# Mutating a nanobody against a nonstructural protein

The surface our nanobody covers is a patch of strands and neighbouring helices on a target known here simply as a nonstructural protein. It mixes hydrophobic side chains with charged ones. Every structure is computed, and every effect on binding is a judgement from a predicted interface, with nothing measured.

Target sequence: MIYKIYSVKDAVAGQFSEPRIFMNEGLAVRWFKNLCEKSEIASDLSLYYLGEYDLESGAISSAPEFVMNGILEVAK

Starting nanobody: QVQLVESGGGLVQAGGSLRLSCAASGFAASKMQNAWYRQAPGKEREWVAAITARDGYTKYADSVKGRFTISRDNAKNTVYLQMNSLKPEDTAVYYCYVSNDDQYWGQGTQVTVSA

Predicted complex (target, then binder):
Amino acid sequence: MIYKIYSVKDAVAGQFSEPRIFMNEGLAVRWFKNLCEKSEIASDLSLYYLGEYDLESGAISSAPEFVMNGILEVAK
Amino acid sequence: QVQLVESGGGLVQAGGSLRLSCAASGFAASKMQNAWYRQAPGKEREWVAAITARDGYTKYADSVKGRFTISRDNAKNTVYLQMNSLKPEDTAVYYCYVSNDDQYWGQGTQVTVSA
Repeated sequence: MIYKIYSVKDAVAGQFSEPRIFMNEGLAVRWFKNLCEKSEIASDLSLYYLGEYDLESGAISSAPEFVMNGILEVAK
Repeated sequence: QVQLVESGGGLVQAGGSLRLSCAASGFAASKMQNAWYRQAPGKEREWVAAITARDGYTKYADSVKGRFTISRDNAKNTVYLQMNSLKPEDTAVYYCYVSNDDQYWGQGTQVTVSA
């Protein structure tokens, strides 16, 4: 069973958050959208895919890739 | 360097359809967040639709849900906006937008919907 690993990059801090695992990217995207709706610093945040975690072998692969920015639309 | 070229705009009667294209060069569109914005005369630019990098999860403004579809063809490095059931209120200049750490805008394409 493969889980996907994600983290939030804070552009001001220059750091990635503690990683989180999800069964699929759609769950990570939904979680990140909810996080950003509640955050005053959403404009500094971006979601990254980091790699995969194999629950059977314990193997972790690393392949960091950008997914989305924290701001999808301008609030009015 | 990223270059974005929009096409597919024009004049259409209400109820009609148009398909906008945004051809990207300089980077893979699949590695960036892609979106469409629009600006009607005398109004602020507003977000219309977005698609994430990688697996391409989509989101739409309430005013276009069910009528517009954003998609990406990775082989052609092109993002599309299929606009169905067009209304005069959809009249605007439509802009292609891509982002990661940086933000890039296309030059815009005019869409005019006559009653």

Residues are numbered sequentially along each chain, without an antibody numbering scheme. At the start, the binder's Gln33 in CDR1 lies against target Phe66, Met68 and Leu72. CDR2 reaches from that strand to the helix carrying target Glu25, while CDR3 meets target Phe66 and Asn69. Each trial mutates the working design, the best one so far.

## Tyr57His and Ser99Ile

Should we prioritize Tyr57His with Ser99Ile? No, predicted binding falls sharply. In CDR2, Tyr57 rests against target Glu25, Gly26 and Val29 and hydrogen-bonds to the Gly26 backbone. In CDR3, Ser99 hydrogen-bonds to target Asn69. Histidine is shorter than tyrosine and isoleucine has no hydroxyl, but the variant cannot be placed reliably, so we cannot tell what fails. We keep the starting design.

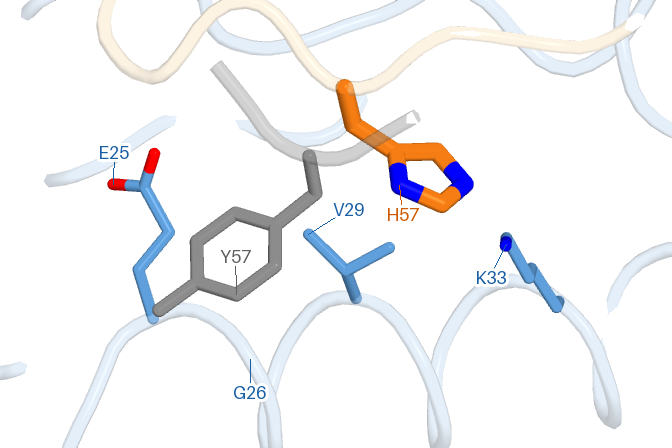
Tyr57His beside target Glu25, Gly26, Val29 and Lys33, with the old side chain gray, the new one orange and target residues blue. Dashes in these pictures mark polar contacts in a single prediction; only those that persist from model to model count as bonds in the text.

## Ala50Tyr and Asp55Glu

Is Ala50Tyr with Asp55Glu an upgrade? Yes, a predicted upgrade. Both sit in CDR2. Ala50 has no consistent contact, whereas the tyrosine reaches target Met68, Leu72 and Glu73. Glu55 preserves the aspartate's salt bridge to target Lys4, and binder Arg54 gains packing against target Glu65. A ring filling empty space is the likeliest explanation, though the pair is tested together. Both mutations enter the working design.

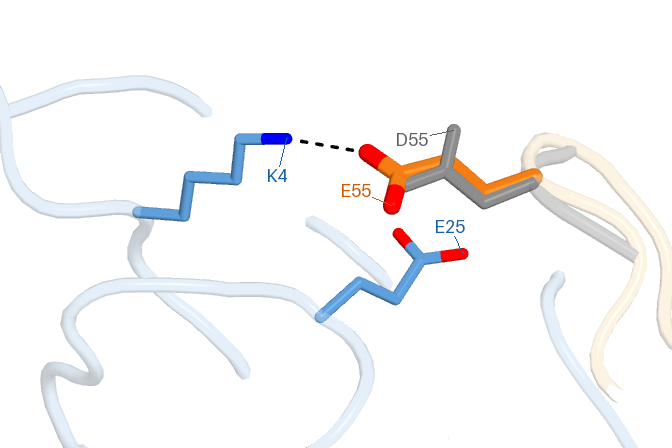
Asp55Glu beside target Lys4 and Glu25.

## Lys31Phe and Asn100Ser

Does the nanobody bind better with Lys31Phe and Asn100Ser? No, it is predicted to bind far worse. Lys31 in CDR1 only grazes target Phe66, while Asn100 in CDR3 lies against that ring and hydrogen-bonds through its backbone to target Asn69. Serine may offer too little surface, or phenylalanine may crowd the site. With no dependable pose, the cause stays open, and we keep neither.

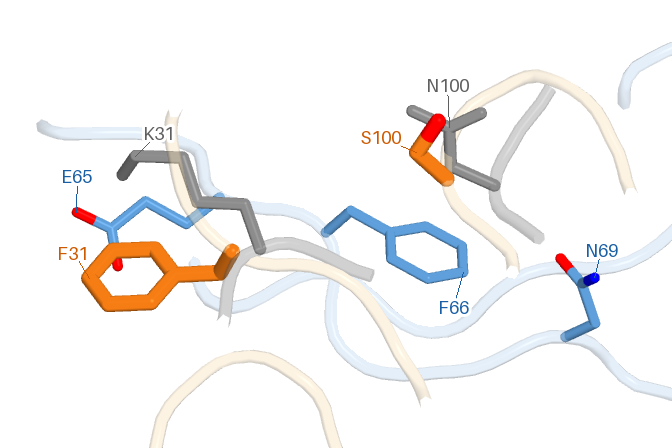
Asn100Ser and Lys31Phe near target Glu65, Phe66 and Asn69.

## Ala29Leu and Tyr57His

Are Ala29Leu and Tyr57His likely to hurt the interaction? No, they are expected to help. Position 29 in CDR1 makes no lasting target contact with either side chain. His57 stays against target Glu25 and Val29 but gives up Gly26, while binder Asp101 gains a hydrogen bond to target Tyr48. These contacts do not clearly explain the gain, although they show that histidine can fit here. Both mutations go forward.

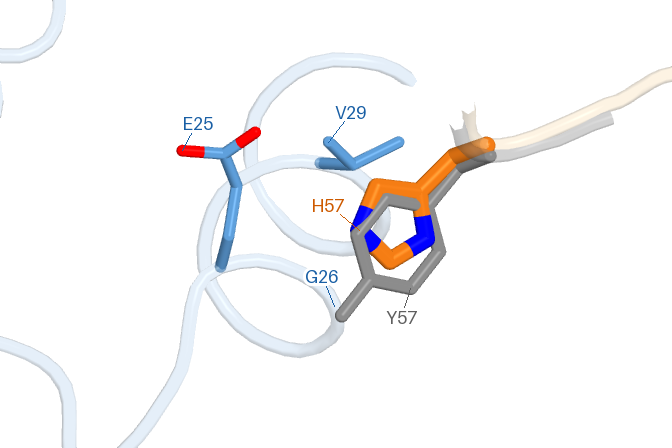
Tyr57His beside target Glu25, Gly26 and Val29.

## Arg54Ile and Glu55Asp

Are Arg54Ile and Glu55Asp likely to strengthen binding? No, the prediction is much weaker binding. Arg54 forms salt bridges with target Glu25 and Glu65 and leans on target Tyr49. Isoleucine retains only packing against Glu25, and the shorter Asp55 loses the bridge to target Lys4. Dismantling this charge network probably explains the drop, and the working design stands.

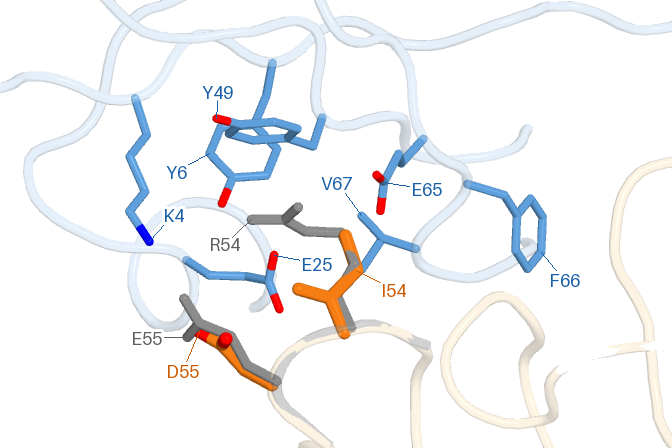
Arg54Ile and Glu55Asp among target residues including Lys4, Glu25, Tyr49 and Glu65.

## Ala53Val and Lys59Gln

How does a variant with Ala53Val and Lys59Gln compare with the working design? It is predicted to underperform by a wide margin. In CDR2, Ala53 nestles against target Phe66 and Val67, with a backbone-to-backbone hydrogen bond to Val67, and Lys59 forms a salt bridge with target Glu73. Valine adds bulk and glutamine removes a charge. Either could matter, but no trustworthy complex emerges, and both are dropped.

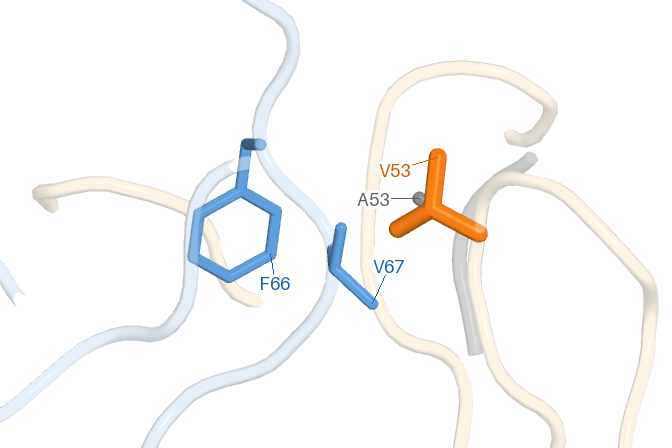
Ala53Val beside target Phe66 and Val67.

## Tyr50His and Ala53Asn

Should Tyr50His with Ala53Asn be a priority? No, computed binding drops steeply. Tyr50 covers target Met68 and Leu72 and, in the working design, hydrogen-bonds to target Glu73. Histidine has less reach, while asparagine brings a polar amide up to target Phe66 and Val67. Both may suit these hydrophobic neighbours poorly, but the pose is too uncertain to check. Neither stays.

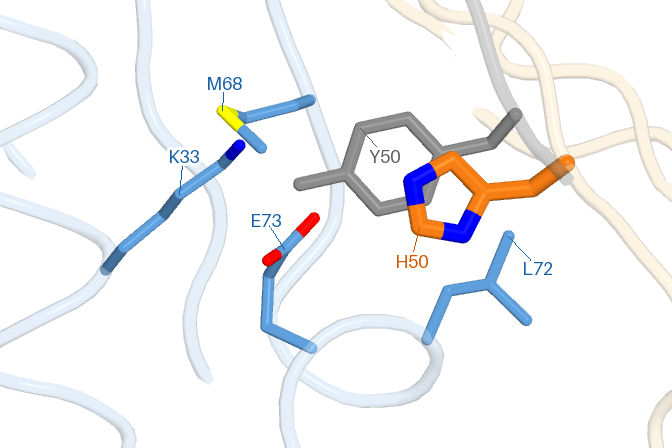
Tyr50His near target Lys33, Met68, Leu72 and Glu73.

## Thr52Asp and Asp101Glu

Would Thr52Asp with Asp101Glu be an upgrade? No, it is a large predicted downgrade. Thr52 in CDR2 touches target Val67 and Met68, and aspartate keeps only Met68. In CDR3, Glu101 retains the salt bridge to target Lys9 and the hydrogen bond to target Tyr48, adding some packing against Lys9. Suspicion therefore falls on the charge at 52, since burying a carboxylate beside hydrophobic groups is costly. We discard the pair.

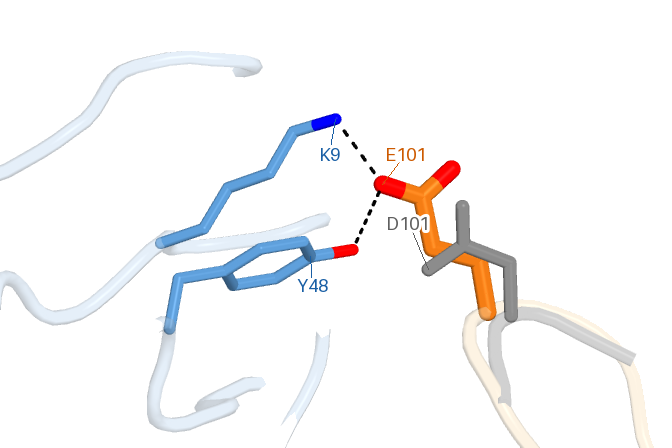
Asp101Glu beside target Lys9 and Tyr48.

## Tyr50Phe and Arg54Gly

Does binding improve with Tyr50Phe and Arg54Gly? No, it is modelled as far worse. Phenylalanine still covers target Met68, Leu72 and Glu73, losing only the hydrogen bond to Glu73. Glycine gives up arginine's salt bridges and its contact with target Tyr49, and merely brushes target Glu25. The arginine looks like the greater loss, though this pairing cannot prove it. The working design is unchanged.

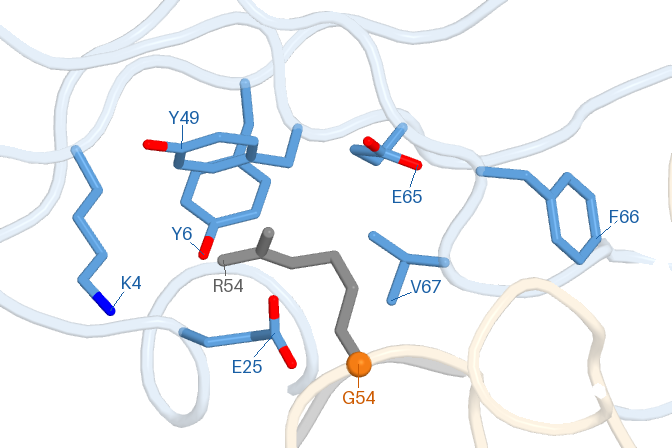
Arg54Gly among target residues including Glu25, Tyr49 and Glu65.

## Thr52Ser and His57Tyr

Might Thr52Ser with His57Tyr harm the interaction? Yes, the prediction is that it does. Without threonine's methyl group, Ser52 hardly reaches target Val67 and Met68. Tyr57 recovers its hydrogen bond to the target's Gly26 backbone, and binder Tyr37 gains one to the target's Leu72 backbone. Yet binder Tyr50 and Lys59 both let go of target Glu73. The losses apparently outweigh the gains, so we keep Thr52 and His57.

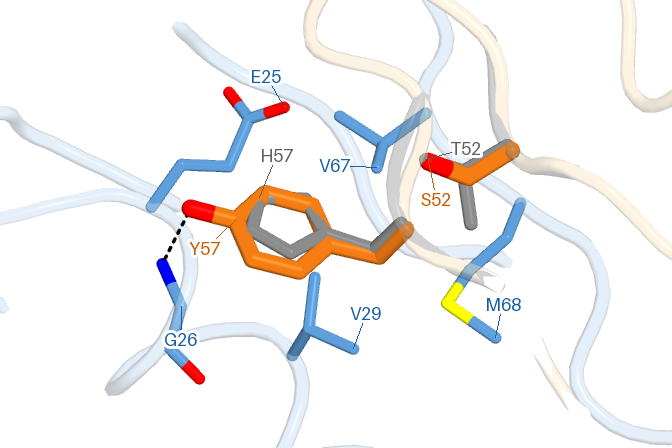
His57Tyr and Thr52Ser near target Glu25, Gly26, Val29, Val67 and Met68.

## Tyr50Ala and Ser99Ala

Can we expect Tyr50Ala and Ser99Ala to strengthen binding? No, they are predicted to weaken it. Ala50 reaches target Leu72 alone, and Ala99 cannot hydrogen-bond to target Asn69. Binder Tyr37 and Tyr97 trade target Leu72 for Glu73, which loses its salt bridge to binder Lys59. This suggests that the ring at 50 helps seat the helix, although the serine's loss may contribute. Neither mutation is kept.

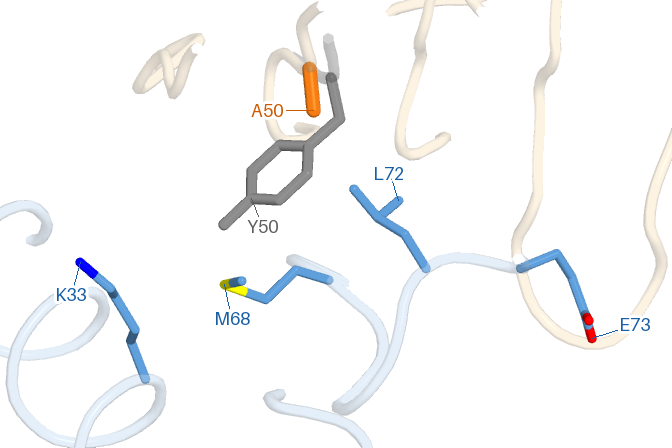
Tyr50Ala near target Lys33, Met68, Leu72 and Glu73.

## Lys31Trp and Tyr50Asp

How do Lys31Trp and Tyr50Asp measure up against the working design? They are expected to fall short. Despite its size, Trp31 only skims target Phe66, as lysine does. Asp50 retains target Leu72 but loses Met68 and Glu73, whose charge it could repel. Binder Lys59 also loses its bridge to Glu73, and binder Asp101 its hydrogen bond to target Tyr48. The missing ring is again the likelier cause, and we drop both.

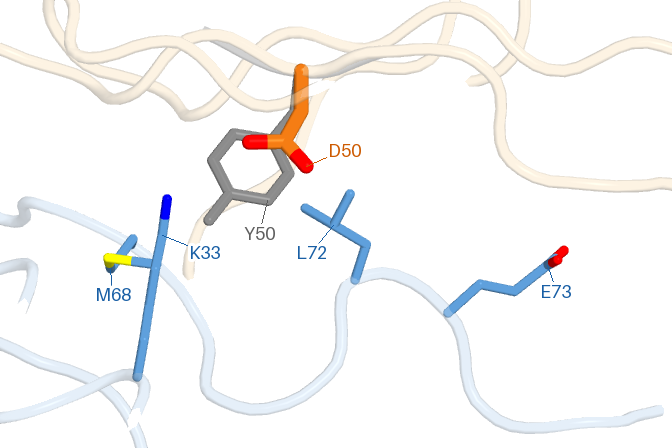
Tyr50Asp near target Lys33, Met68, Leu72 and Glu73.

## Lys31Leu and Arg54Lys

Do Lys31Leu and Arg54Lys deserve priority? No, predicted binding falls a long way. Lysine preserves the charge at 54 but lacks the broad guanidinium group with which arginine spans target Glu25 and Glu65. Charge alone may be insufficient. However, the variant has no reliable placement, and we cannot rule out the leucine, which replaces a marginal contact with target Phe66. Both are set aside.

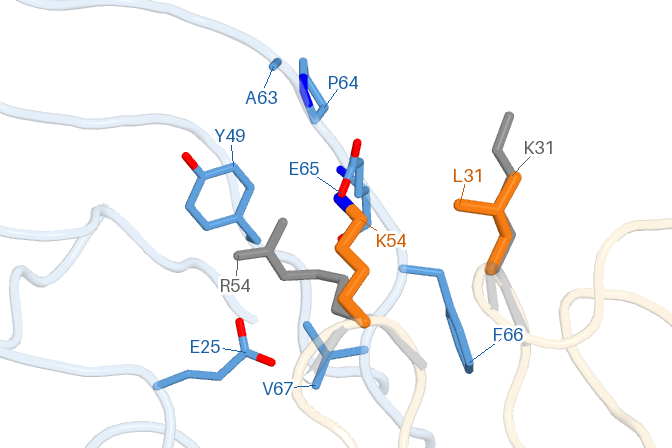
Arg54Lys and Lys31Leu, laid onto the earlier design's pose, near target residues including Glu25, Tyr49, Glu65 and Phe66.

## Ala53Thr and Ser99Ile

Is Ala53Thr with Ser99Ile an upgrade? No, more of a predicted sidegrade. Threonine keeps alanine's contacts and adds hydrogen bonds to the backbone of target Phe66 and Val67, so bulk alone cannot be forbidden here. Ile99 rests against target Asn69 in place of serine's hydrogen bond. Binder Ala35 and Trp47 gain target Leu72 and Ala75 respectively, but binder Asp101 loses target Lys9 and Tyr48. Gains and losses may cancel, and the working design stays.

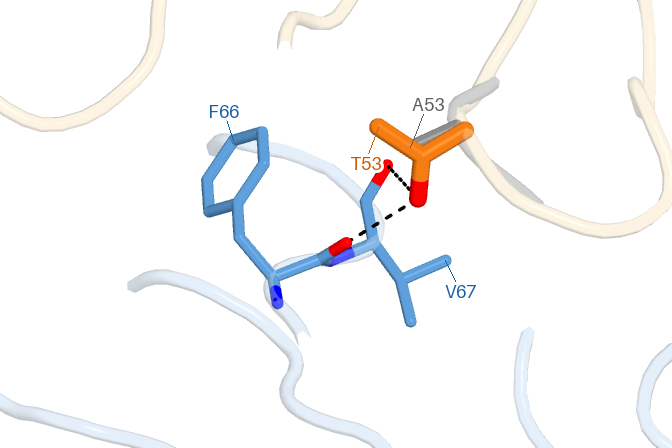
Ala53Thr beside target Phe66 and Val67.

## Tyr50Ile and Glu55Asp

Is the target bound better with Tyr50Ile and Glu55Asp? No, computed binding is worse. Isoleucine is hydrophobic, yet makes no stable contact where tyrosine spans target Met68, Leu72 and Glu73, suggesting that reach and shape matter. Asp55 remains beside target Glu25 but again misses Lys4, a bridge it does make in the starting design. We retain Tyr50 and Glu55.

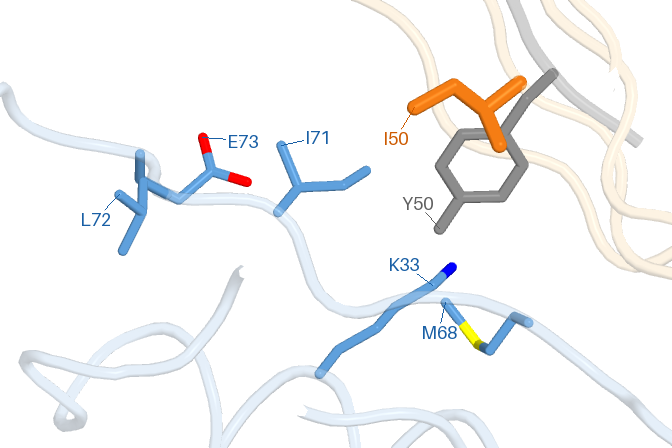
Tyr50Ile near target Met68, Ile71, Leu72 and Glu73.

## Ala28Pro and Ser99Ile

Will Ala28Pro and Ser99Ile hurt the interaction? No, they are predicted to help. Neither alanine nor proline at 28 holds a target contact, though proline could stiffen CDR1. Ile99 again trades a hydrogen bond for packing against target Asn69. Binder Ala35 and Trp47 again reach target Leu72 and Ala75, so those gains plausibly follow the isoleucine. We cannot divide the credit, and both mutations are adopted.

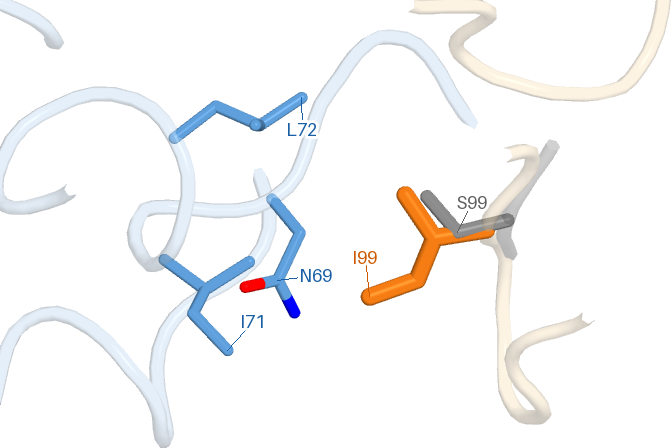
Ser99Ile near target Asn69, Ile71 and Leu72.

## The resulting design

That variant is the best overall, with a confidently modelled interface and far better predicted binding than the start. It carries Ala28Pro, Ala29Leu, Ala50Tyr, Asp55Glu, Tyr57His and Ser99Ile.

Final nanobody: QVQLVESGGGLVQAGGSLRLSCAASGFPLSKMQNAWYRQAPGKEREWVAYITAREGHTKYADSVKGRFTISRDNAKNTVYLQMNSLKPEDTAVYYCYVINDDQYWGQGTQVTVSA

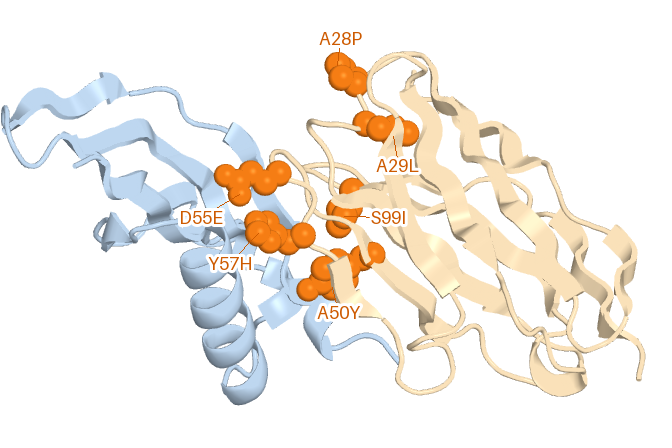
The whole final complex, with the target pale blue, the binder pale orange and side chains that differ from the start as orange spheres.

## What does this target want from a binder?

The predictions favor close cover of the target's Phe66, Val67, Met68 and Leu72. On the binder, that means tyrosine at 50, threonine at 52 and alanine, or perhaps threonine, at 53, supported by Gln33 and Asn100. Around this core they favor matched charges: binder Arg54 between target Glu25 and Glu65, Glu55 facing target Lys4, and Lys59 facing target Glu73.

Binder His57 against target Val29 and Ile99 against target Asn69 depend on context, since together they fare badly in the starting design yet both belong to the best one. Pro28 and Leu29 accompany gains without any lasting target contact.

Every mutation is tested in a pair, so the warnings are inferences too. The predictions discourage replacing Arg54, even with lysine, removing the tyrosine at 50, shrinking Thr52, and placing a carboxylate at 50 or 52 against the hydrophobic patch.